The target is a DUF6894 domain-containing protein from an unclassified Devosia, and the sequence used here may be just one domain of it.

Target sequence: MPRFYFDTVENGNVYTDTMGTELSSQIEIPKSASRFLAELAQEFLLLHSGEKLALEVRVRDQFHTVLHVSSVIYLAKNNLLDPQ

Its site spans strand residues (Arg3, Phe6, Thr8, Glu10, Tyr15), loop residues (Thr16 to Gly20, and Glu22) and a helical face (Phe36, Glu39, Leu40, Glu43). The binder is a nanobody that meets this surface mainly through CDR2 and CDR3.

Starting nanobody: QVQLVESGGGLVQTGDSLRLSCAASGRTFSNRNMGWFRQAPGKERELVAAINWDGSNTYYADFAKGRFTISRDNAKNMLYLRMSSLKPEDTAVYYCAAPRLERGPVAEGHFDYWGQGTQVTVSS

Structure prediction before any mutation:
């Protein structure tokens, strides 16, 4: 089975996938990338207090060809009053 | 939160075998990818082997291929590293580690949970 590598980018910081994932075919790539992106977003949103989060998954094969890129951008704007 | 405790290190001779164990505690060990790292004196910590959450996918550094085997027992919350044909250059502190993401990609920079380490010393 072919092996694909799902590198992640978190507000510009690149994390290279070392292990990779075997998929039955390339048509599984978008769903797998979306699953990884969703888990990454969940962790960052629960731990971050910032107003912007940019996350990206870059899928490459063993020959370093980029086959798929997907991303999530989170933007928040607060109009809350702080009575402190 | 994951707590990791390594055991099984020691002094052995060239050619010997050794099995390291890592006891994990935390809510869901079976949901987490895991890895073994090592650090020799004066060197940077390096990934030895990694295994995904259900054990179906593994990675070995080049120096470990054919000699080391990573495995897990999710029922017991245990991670293992069986090391065979040990060499003096395998002398290091070995660490059990878990990444920040439960089932995401395995990237060296994503390992946030670490054990205290267990010393392996291989004499010539």
């Amino acid at each position: 089975m072919p092996r694909f590598y799902f590198d992640t980018v978190e507000n510009g910081n690149v994390y290279t996938d070392t292990m990779g994932t075997e998929l039955s075919s390339q048509i599984e790539i978008p769903k797998s990338a979306s699953r990884f992106l969703a888990e990454l977003a969940q962790e960052f949103l629960l731990l971050h207090s910032g107003e912007k989060l940019a996350l990206e998954v870059r899928v490459r094969d063993q020959f370093h060809t980029v086959l798929h890129v997907s991303s999530v951008i989170y933007l928040a704007k607060n109009n809350l009053l702080d009575p402190q | 939160q994951v707590q990791l405790v390594e055991s099984g290190g020691g002094l052995v001779q060239t050619g010997d075998s050794l099995r390291l164990s890592c006891a994990a505690s935390g809510r869901t060990f079976s949901n987490r990818n895991m890895g073994w790292f090592r650090q020799a004196p004066g060197k940077e910590r390096e990934l030895v082997a990694a295994i995904n959450w259900d054990g179906s996918n593994t990675y070995y550094a080049d120096f470990a291929k054919g000699r080391f085997t990573i495995s897990r027992d999710n029922a017991k919350n245990m991670l293992y590293l069986r090391m065979s044909s040990l060499k003096p250059e395998d002398t290091a502190v070995y660490y059990c580690a878990a990444p920040r993401l439960e089932r995401g990609p395995v990237a060296e920079g994503h390992f946030d949970y670490w054990g205290q380490g267990t010393q392996v010393t291989v004499s010539s």

Residues are numbered sequentially along each chain, not by an antibody scheme. All structures and outcomes here are computed predictions, not experimental measurements. Every swap is in the binder, and each mutant is made from and compared with the baseline, the best design so far.

Problem 1. Does p.Ala50Phe, in CDR2, help or hurt?

Solution. It is predicted to hurt, so the baseline stays. Ala50 only grazes the target's Met19, and with phenylalanine the complex cannot be modelled with confidence. The ring may be hard to accommodate in this design, though no contacts are available to confirm that.

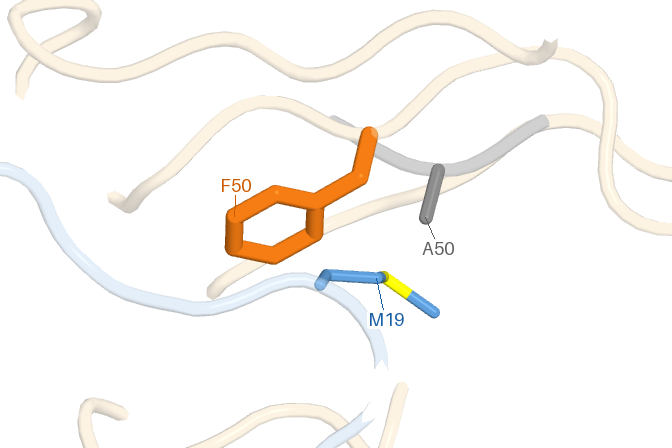
The p.Ala50Phe swap beside target Met19, with the old side chain gray, the new one orange and target residues blue. The close-ups each come from a single predicted structure, whose polar contacts are dashed; some don't hold up in repeat predictions, and the text doesn't count them.

Problem 2. Would adopting p.Val106Gly, in CDR3, improve our hit against the target?

Solution. No, the prediction is a large setback. Val106 pairs its backbone with that of target Thr18 through a hydrogen bond and rests against Met19. The mutant has no reliable pose. Glycine could still make the backbone bond, so the likely costs are lost hydrophobic packing and a floppier loop.

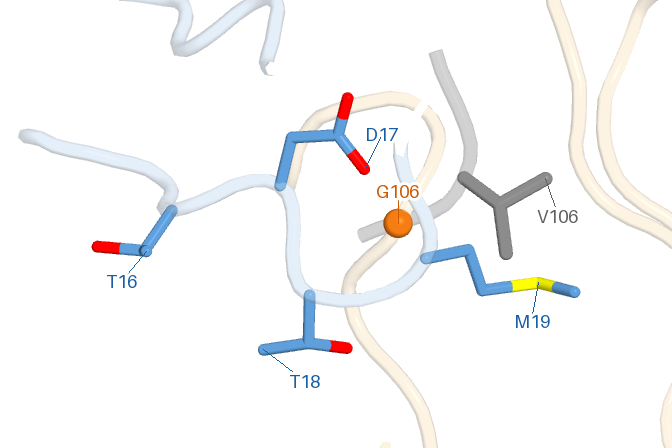
The p.Val106Gly swap with target Thr16, Asp17, Thr18 and Met19.

Problem 3. Categorise the CDR3 pair p.Pro99Asp and p.Glu102Arg: affinity-enhancing, affinity-reducing or affinity-neutral.

Solution. Predicted to be affinity-enhancing; this mutant becomes the baseline. Position 99 has no lasting target contact before or after. Glu102 makes a backbone hydrogen bond to target Glu39 but also puts a negative charge beside it, whereas Arg102 just brushes that residue. Nearby, binder Pro105 gains packing on target Thr8, and binder His110 moves its hydrogen bond from Glu10 to Thr8. Relief of charge repulsion is a plausible cause, but neither swap is tested alone.

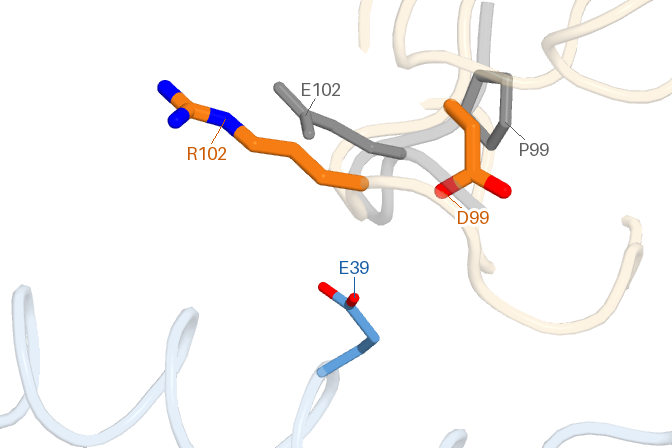
The p.Glu102Arg and p.Pro99Asp swaps with target Glu39.

Problem 4. True or false: p.Asn57Asp, in CDR2, would cost the binder some of its binding.

Solution. False; it is predicted to gain binding, and the swap is carried forward. Asn57 hydrogen-bonds to target Arg3 and the Gly20 backbone while packing on Met19. Asp57 gives up the Gly20 bond, keeps the packing and forms a salt bridge with Arg3. The two side chains are nearly the same shape, so complementary charge probably explains the gain.

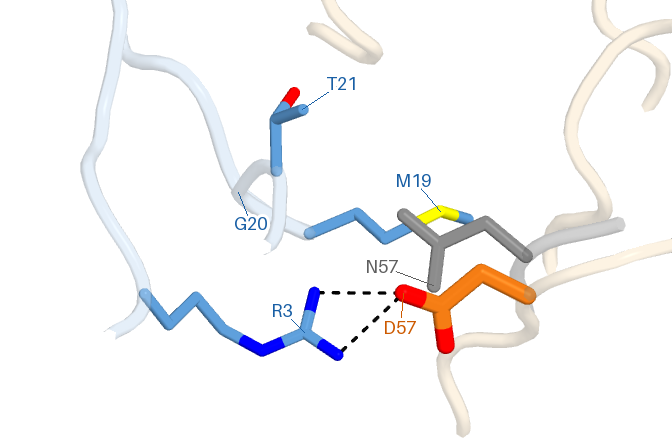
The p.Asn57Asp swap with target Arg3, Met19, Gly20 and Thr21.

Problem 5. For p.Ala50Phe on the present baseline, indicate the direction of any change in binding.

Solution. No clear change is predicted, and Ala50 stays. This time the ring finds a place against target Thr18, where alanine only skims Met19. The added contact brings no evident benefit, and the contrast with Problem 1 shows that a swap's effect can depend on the rest of the binder.

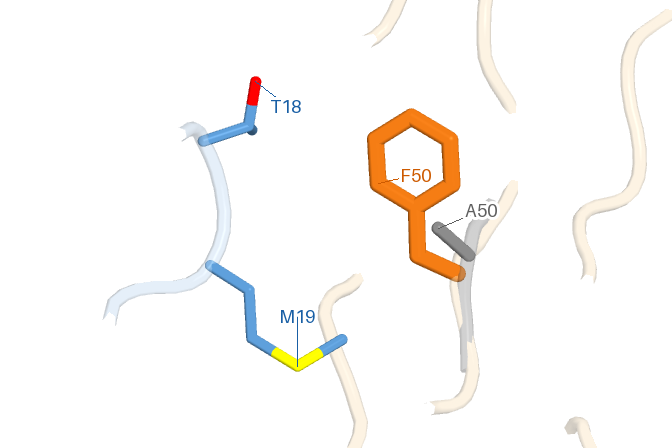
The p.Ala50Phe swap with target Thr18 and Met19.

Problem 6. Statement: p.Leu101Arg, in CDR3, would impair recognition of the target. True?

Solution. True, predicted recognition is severely impaired. Leu101 lies against target Leu40 and Glu43. Arg101 keeps the Leu40 contact, loses Glu43 and forms a salt bridge with Glu10, while binder His110 leaves Thr8 to hydrogen-bond with Glu10. A long, charged side chain may be costly beside hydrophobic Leu40, even with a new salt bridge.

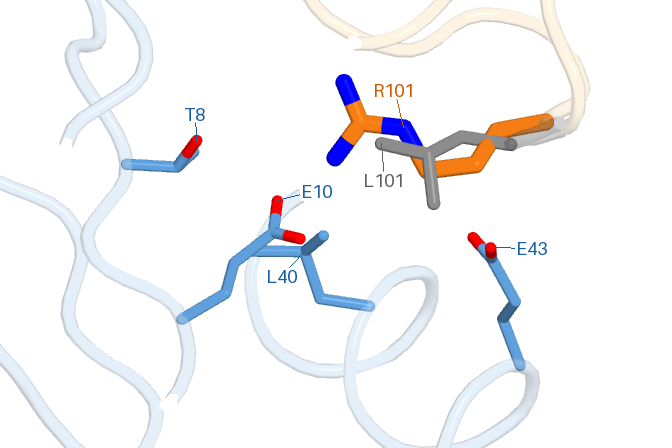
The p.Leu101Arg swap with target Thr8, Glu10, Leu40 and Glu43.

Problem 7. Do p.Asn31Asp (CDR1), p.Ile51Thr (CDR2) and p.Leu101Thr (CDR3) together help or hurt?

Solution. They are predicted to help, and all three enter the baseline. Position 31 stays clear of the target, and position 51 loses a marginal contact with target Met19. Thr101 still packs on Leu40 but no longer on Glu43, suggesting that a small, uncharged residue suffices. Binder His110 shifts from Thr8 to Glu10, as it does in Problem 6 with the opposite outcome. The contacts do not explain the gain, and no single swap can be credited.

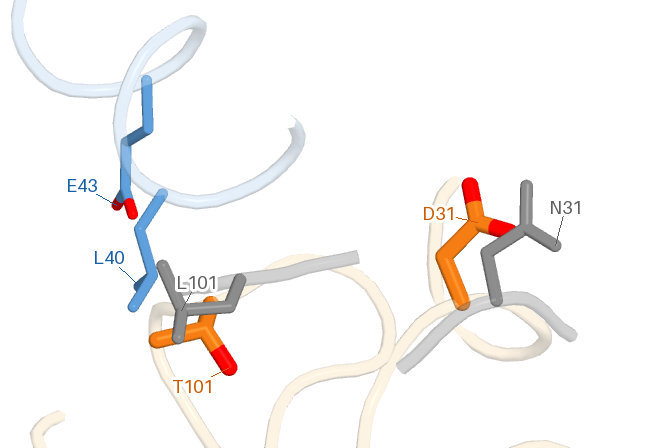
The p.Leu101Thr and p.Asn31Asp swaps with target Leu40 and Glu43.

Problem 8. Would replacing the baseline with the p.Asp57Asn mutant improve our hit?

Solution. No, a major setback is predicted. Asparagine keeps the packing on target Met19 and recovers the hydrogen bond to the Gly20 backbone, but the salt bridge to Arg3 disappears. This reversal of Problem 4 supports the inference that the negative charge matters.

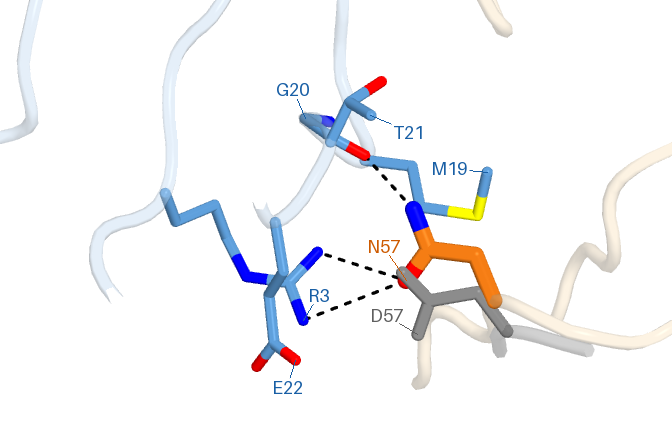
The p.Asp57Asn swap with target Arg3, Met19, Gly20, Thr21 and Glu22.

Problem 9. Categorise the CDR2 pair p.Asn52Ser and p.Thr58Asn by its effect on affinity.

Solution. Strongly affinity-reducing, by prediction. In the baseline, Asn52 sits against target Met19 and Thr58 only just reaches it. The mutant yields no trustworthy complex. The shorter serine may leave Met19 less well covered, but either swap could be responsible.

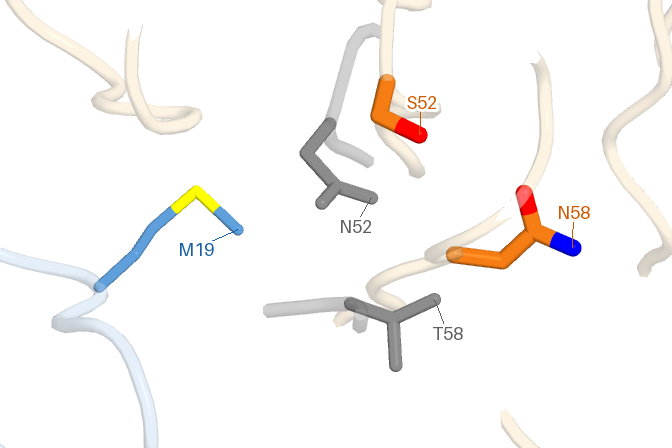
The p.Asn52Ser and p.Thr58Asn swaps with target Met19.

Problem 10. True or false: p.Arg102Asn, p.Arg103Val and p.Pro105Arg, all in CDR3, would together cost binding.

Solution. True, much of the predicted binding is lost. In the current baseline, Arg102 packs against target Glu39 and forms a salt bridge with it, Arg103 grazes Phe36, and Pro105 nestles against Phe6, Asp17 and Phe36. The mutant's placement is uncertain. Removing a charge pair and putting arginine into a largely aromatic patch could both hurt, and their effects cannot be separated.

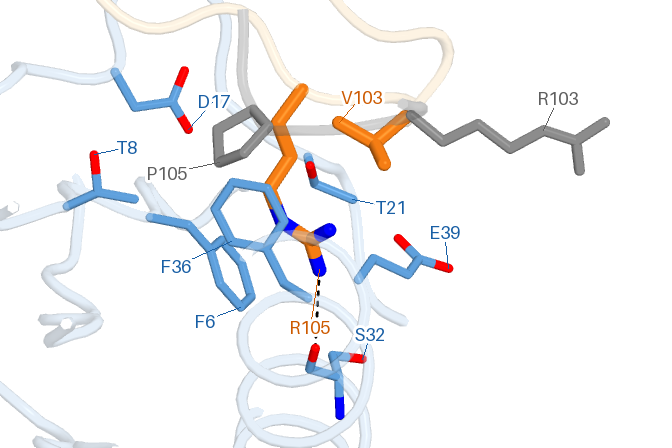
The p.Pro105Arg and p.Arg103Val swaps with target residues including Phe6, Asp17, Phe36 and Glu39.

Problem 11. For p.Arg103His alone, in which direction does binding move, if at all?

Solution. Sharply downward, in the prediction. Arg103 has only slight contact with target Phe36, and His103 packs on Glu39 instead. These contacts do not account for so large a loss. Arginine's positive charge may be useful near the acidic side of the helix.

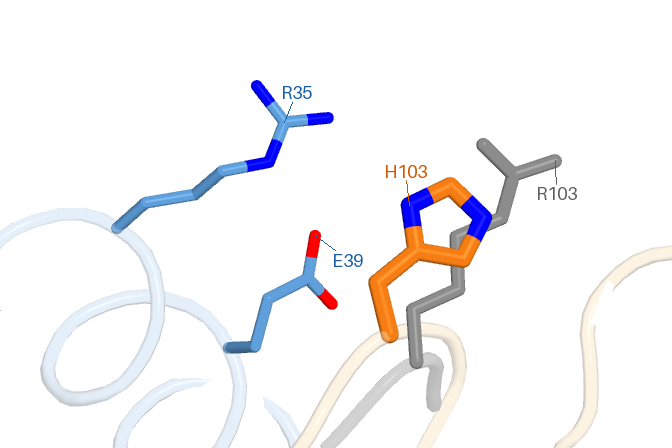
The p.Arg103His swap with target Arg35 and Glu39.

Problem 12. Statement: p.Gly104Ala, in CDR3, would impair recognition. True?

Solution. True, recognition is expected to suffer greatly. Gly104 lightly touches target Phe36. Ala104 skims both Phe36 and Leu40, and binder Thr101 loses its packing on Leu40. The loop may need glycine's small size or backbone freedom to lie against the helix.

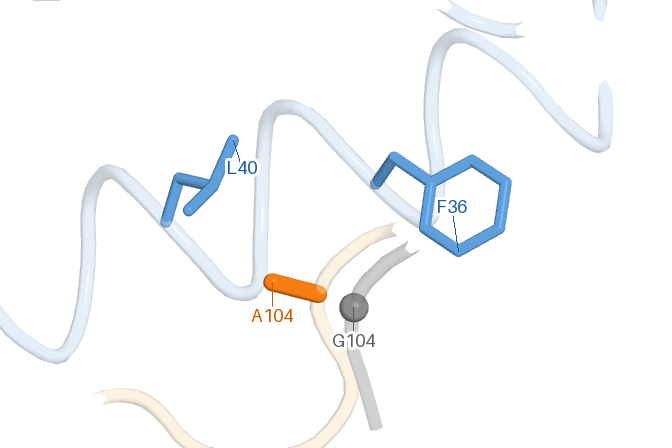
The p.Gly104Ala swap with target Phe36 and Leu40.

Problem 13. Does p.His110Tyr, in CDR3, help or hurt?

Solution. It is predicted to help, and Tyr110 joins the baseline. His110 packs on target Tyr15 and hydrogen-bonds to Glu10. Tyrosine keeps the Tyr15 packing and bonds to Thr8 instead, while binder Arg100 gains a hydrogen bond to Tyr15. A larger aromatic ring with a polar tip seems to suit this strand surface, which offers both kinds of partner.

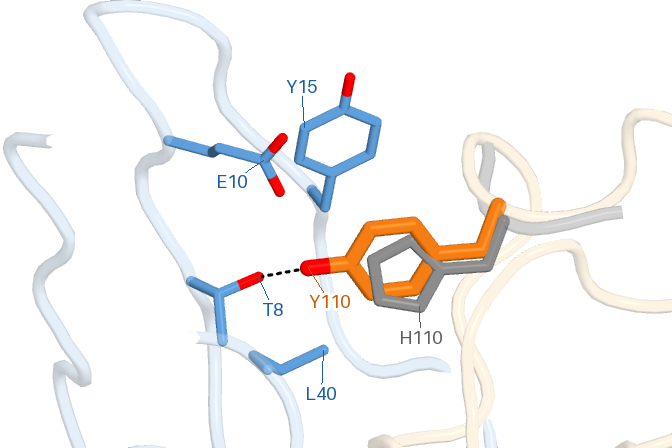
The p.His110Tyr swap with target Thr8, Glu10, Tyr15 and Leu40.

Problem 14. Would taking up p.Asp57Ser (CDR2) with p.Thr101Leu (CDR3) improve our hit?

Solution. No, it is a predicted setback. Ser57 still packs on target Met19 but has no salt bridge to Arg3. Leu101 adds packing on Glu43 to that on Leu40. Binder Arg100 trades its bonds with Glu10 and Tyr15 for a salt bridge to Glu43 and packing on Phe44. Binder Arg102 loses its Glu39 salt bridge, and binder Val106 gains a backbone hydrogen bond to Thr18. The decline fits the earlier evidence for Asp57, though leucine may contribute.

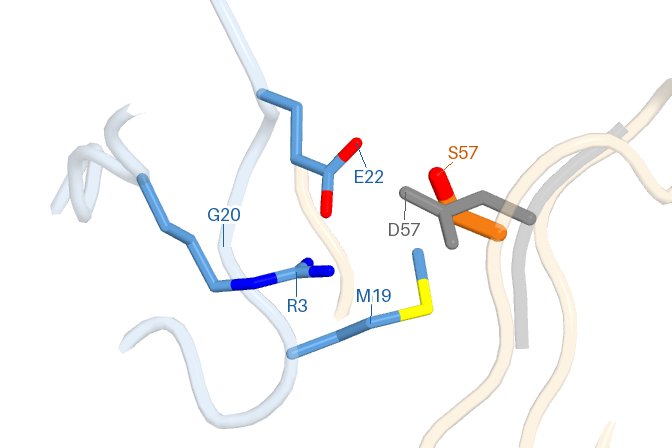
The p.Asp57Ser swap with target Arg3, Met19, Gly20 and Glu22.

Problem 15. Categorise p.Gly109Ile, in CDR3, by its effect on affinity.

Solution. Predicted to be strongly affinity-reducing. Gly109 makes only glancing contact with target Tyr15, and the isoleucine mutant cannot be placed with confidence. A bulky, branched side chain may crowd Tyr15 or distort the loop.

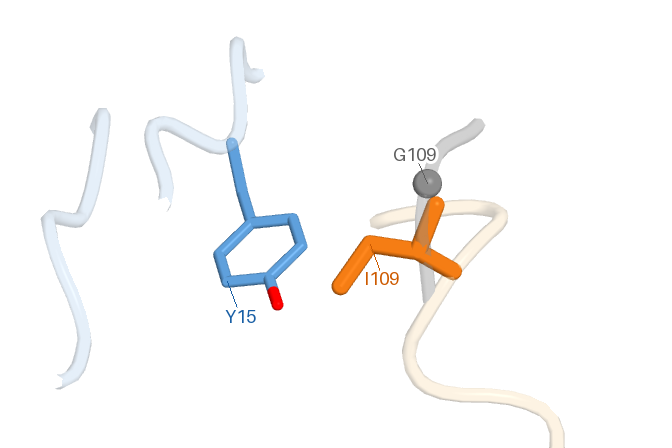
The p.Gly109Ile swap with target Tyr15.

Problem 16. True or false: p.Tyr59Ile (CDR2) with p.Tyr110Phe (CDR3) would cost binding.

Solution. True, the predicted loss is large. Tyr59 covers target Thr18 and Met19, whereas Ile59 reaches only Met19. Phe110 lacks the hydroxyl that bonds to Thr8, though it packs on Thr8, Tyr15, Phe36 and Leu40. Binder Thr101 gains packing on Phe36, and binder Arg103 and Val106 gain backbone hydrogen bonds to Arg35 and Thr18, respectively. However, binder Arg102 loses its Glu39 salt bridge and its backbone bond to Glu43. The added contacts apparently fail to offset the losses, and the blame cannot be assigned to one swap.

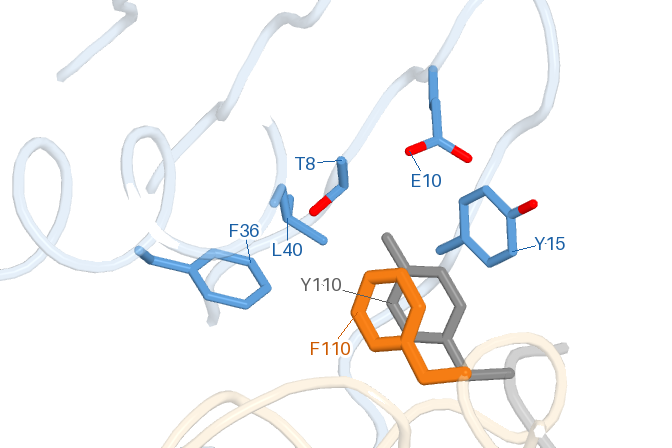
The p.Tyr110Phe swap with target Thr8, Glu10, Tyr15, Phe36 and Leu40.

Problem 17. For p.Tyr59His (CDR2) with p.Arg100Ser and p.Glu108Asp (CDR3), indicate the direction of any change in binding.

Solution. Downward: predicted binding deteriorates greatly. In the baseline, Tyr59 rests on target Thr18 and Met19, Arg100 forms a salt bridge with Glu10 and a hydrogen bond with Tyr15, and Glu108 brushes Thr16 and Thr18. No dependable pose emerges for the mutant. Serine has neither arginine's reach nor its charge, making it a likely suspect, but the other swaps may matter too.

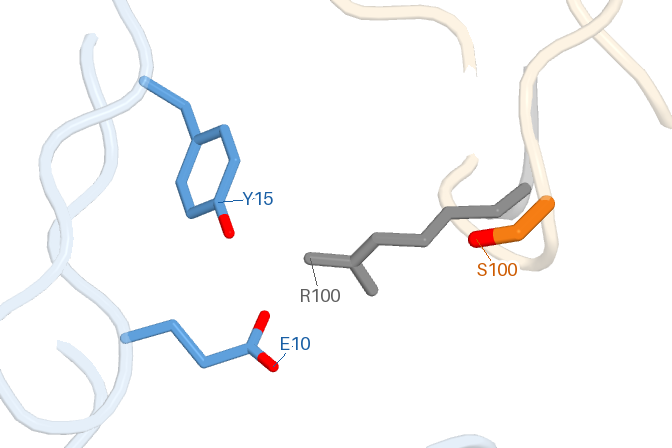
The p.Arg100Ser swap, overlaid on the baseline's pose, with target Glu10 and Tyr15.

Problem 18. Statement: p.Gly104Arg, p.Pro105Asn and p.Tyr110Leu, all in CDR3, would together impair recognition. True?

Solution. True, the predicted impairment is severe. Baseline Gly104 skims target Phe36 and Leu40, Pro105 packs on Phe6, Asp17 and Phe36, and Tyr110 engages Thr8 and Tyr15. The modelled mutant settles on no convincing position. It adds bulk where even alanine fares badly and removes the proline and tyrosine rings, so several causes are plausible.

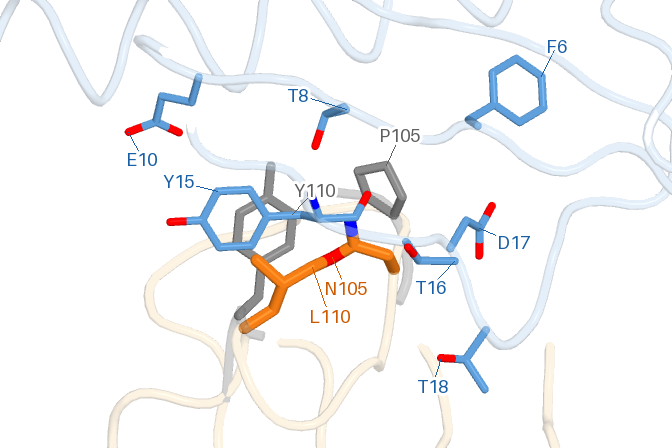
The p.Pro105Asn and p.Tyr110Leu swaps, overlaid on the baseline's pose, with target residues including Phe6, Thr8, Tyr15 and Asp17.

The best design overall is the baseline set in Problem 13. It carries p.Asn31Asp, p.Ile51Thr, p.Asn57Asp, p.Pro99Asp, p.Leu101Thr, p.Glu102Arg and p.His110Tyr. It is predicted to bind far better than the starting nanobody, and its interface is modelled with confidence.

Final nanobody: QVQLVESGGGLVQTGDSLRLSCAASGRTFSDRNMGWFRQAPGKERELVAATNWDGSDTYYADFAKGRFTISRDNAKNMLYLRMSSLKPEDTAVYYCAADRTRRGPVAEGYFDYWGQGTQVTVSS

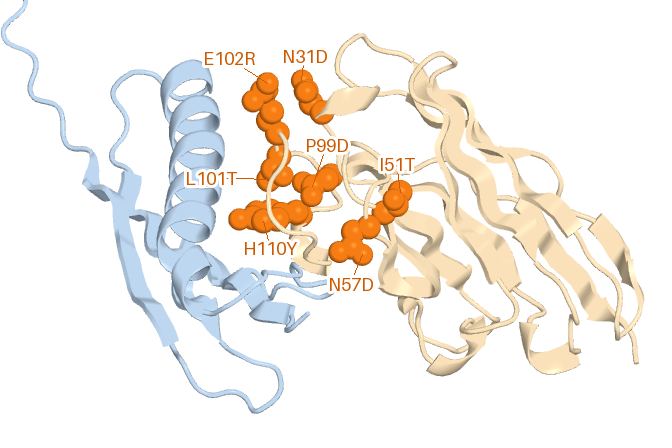
The whole final complex, with the target pale blue, the binder pale orange and the side chains that differ from the start as orange spheres.

For this target, the predictions favor matched charges around a closely packed center. The clearest preferences, each shown by a single swap, are aspartate at binder position 57 opposite target Arg3, valine at 106 against Thr18 and Met19, and tyrosine at 110 bonding to Thr8 and packing on Tyr15. Arginine is also favored at 103, despite its slight contact.

Other preferences rest on contacts and combined swaps, so they are less certain. They are arginines at binder positions 100 and 102 facing target Glu10 and Glu39, proline at 105 against Phe6 and Phe36, a small uncharged residue at 101 on Leu40, and Asn52 and Tyr59 around Met19. Binder Ala107 also packs on Tyr15 but is never varied.

The predictions argue against neutralising binder position 57, placing an acid at 102 or arginine at 101, and enlarging the glycines at 104 and 109. Phenylalanine at 50 is neutral at best. An extra contact or salt bridge is no guarantee of better predicted binding, particularly when it displaces contacts the loops already make.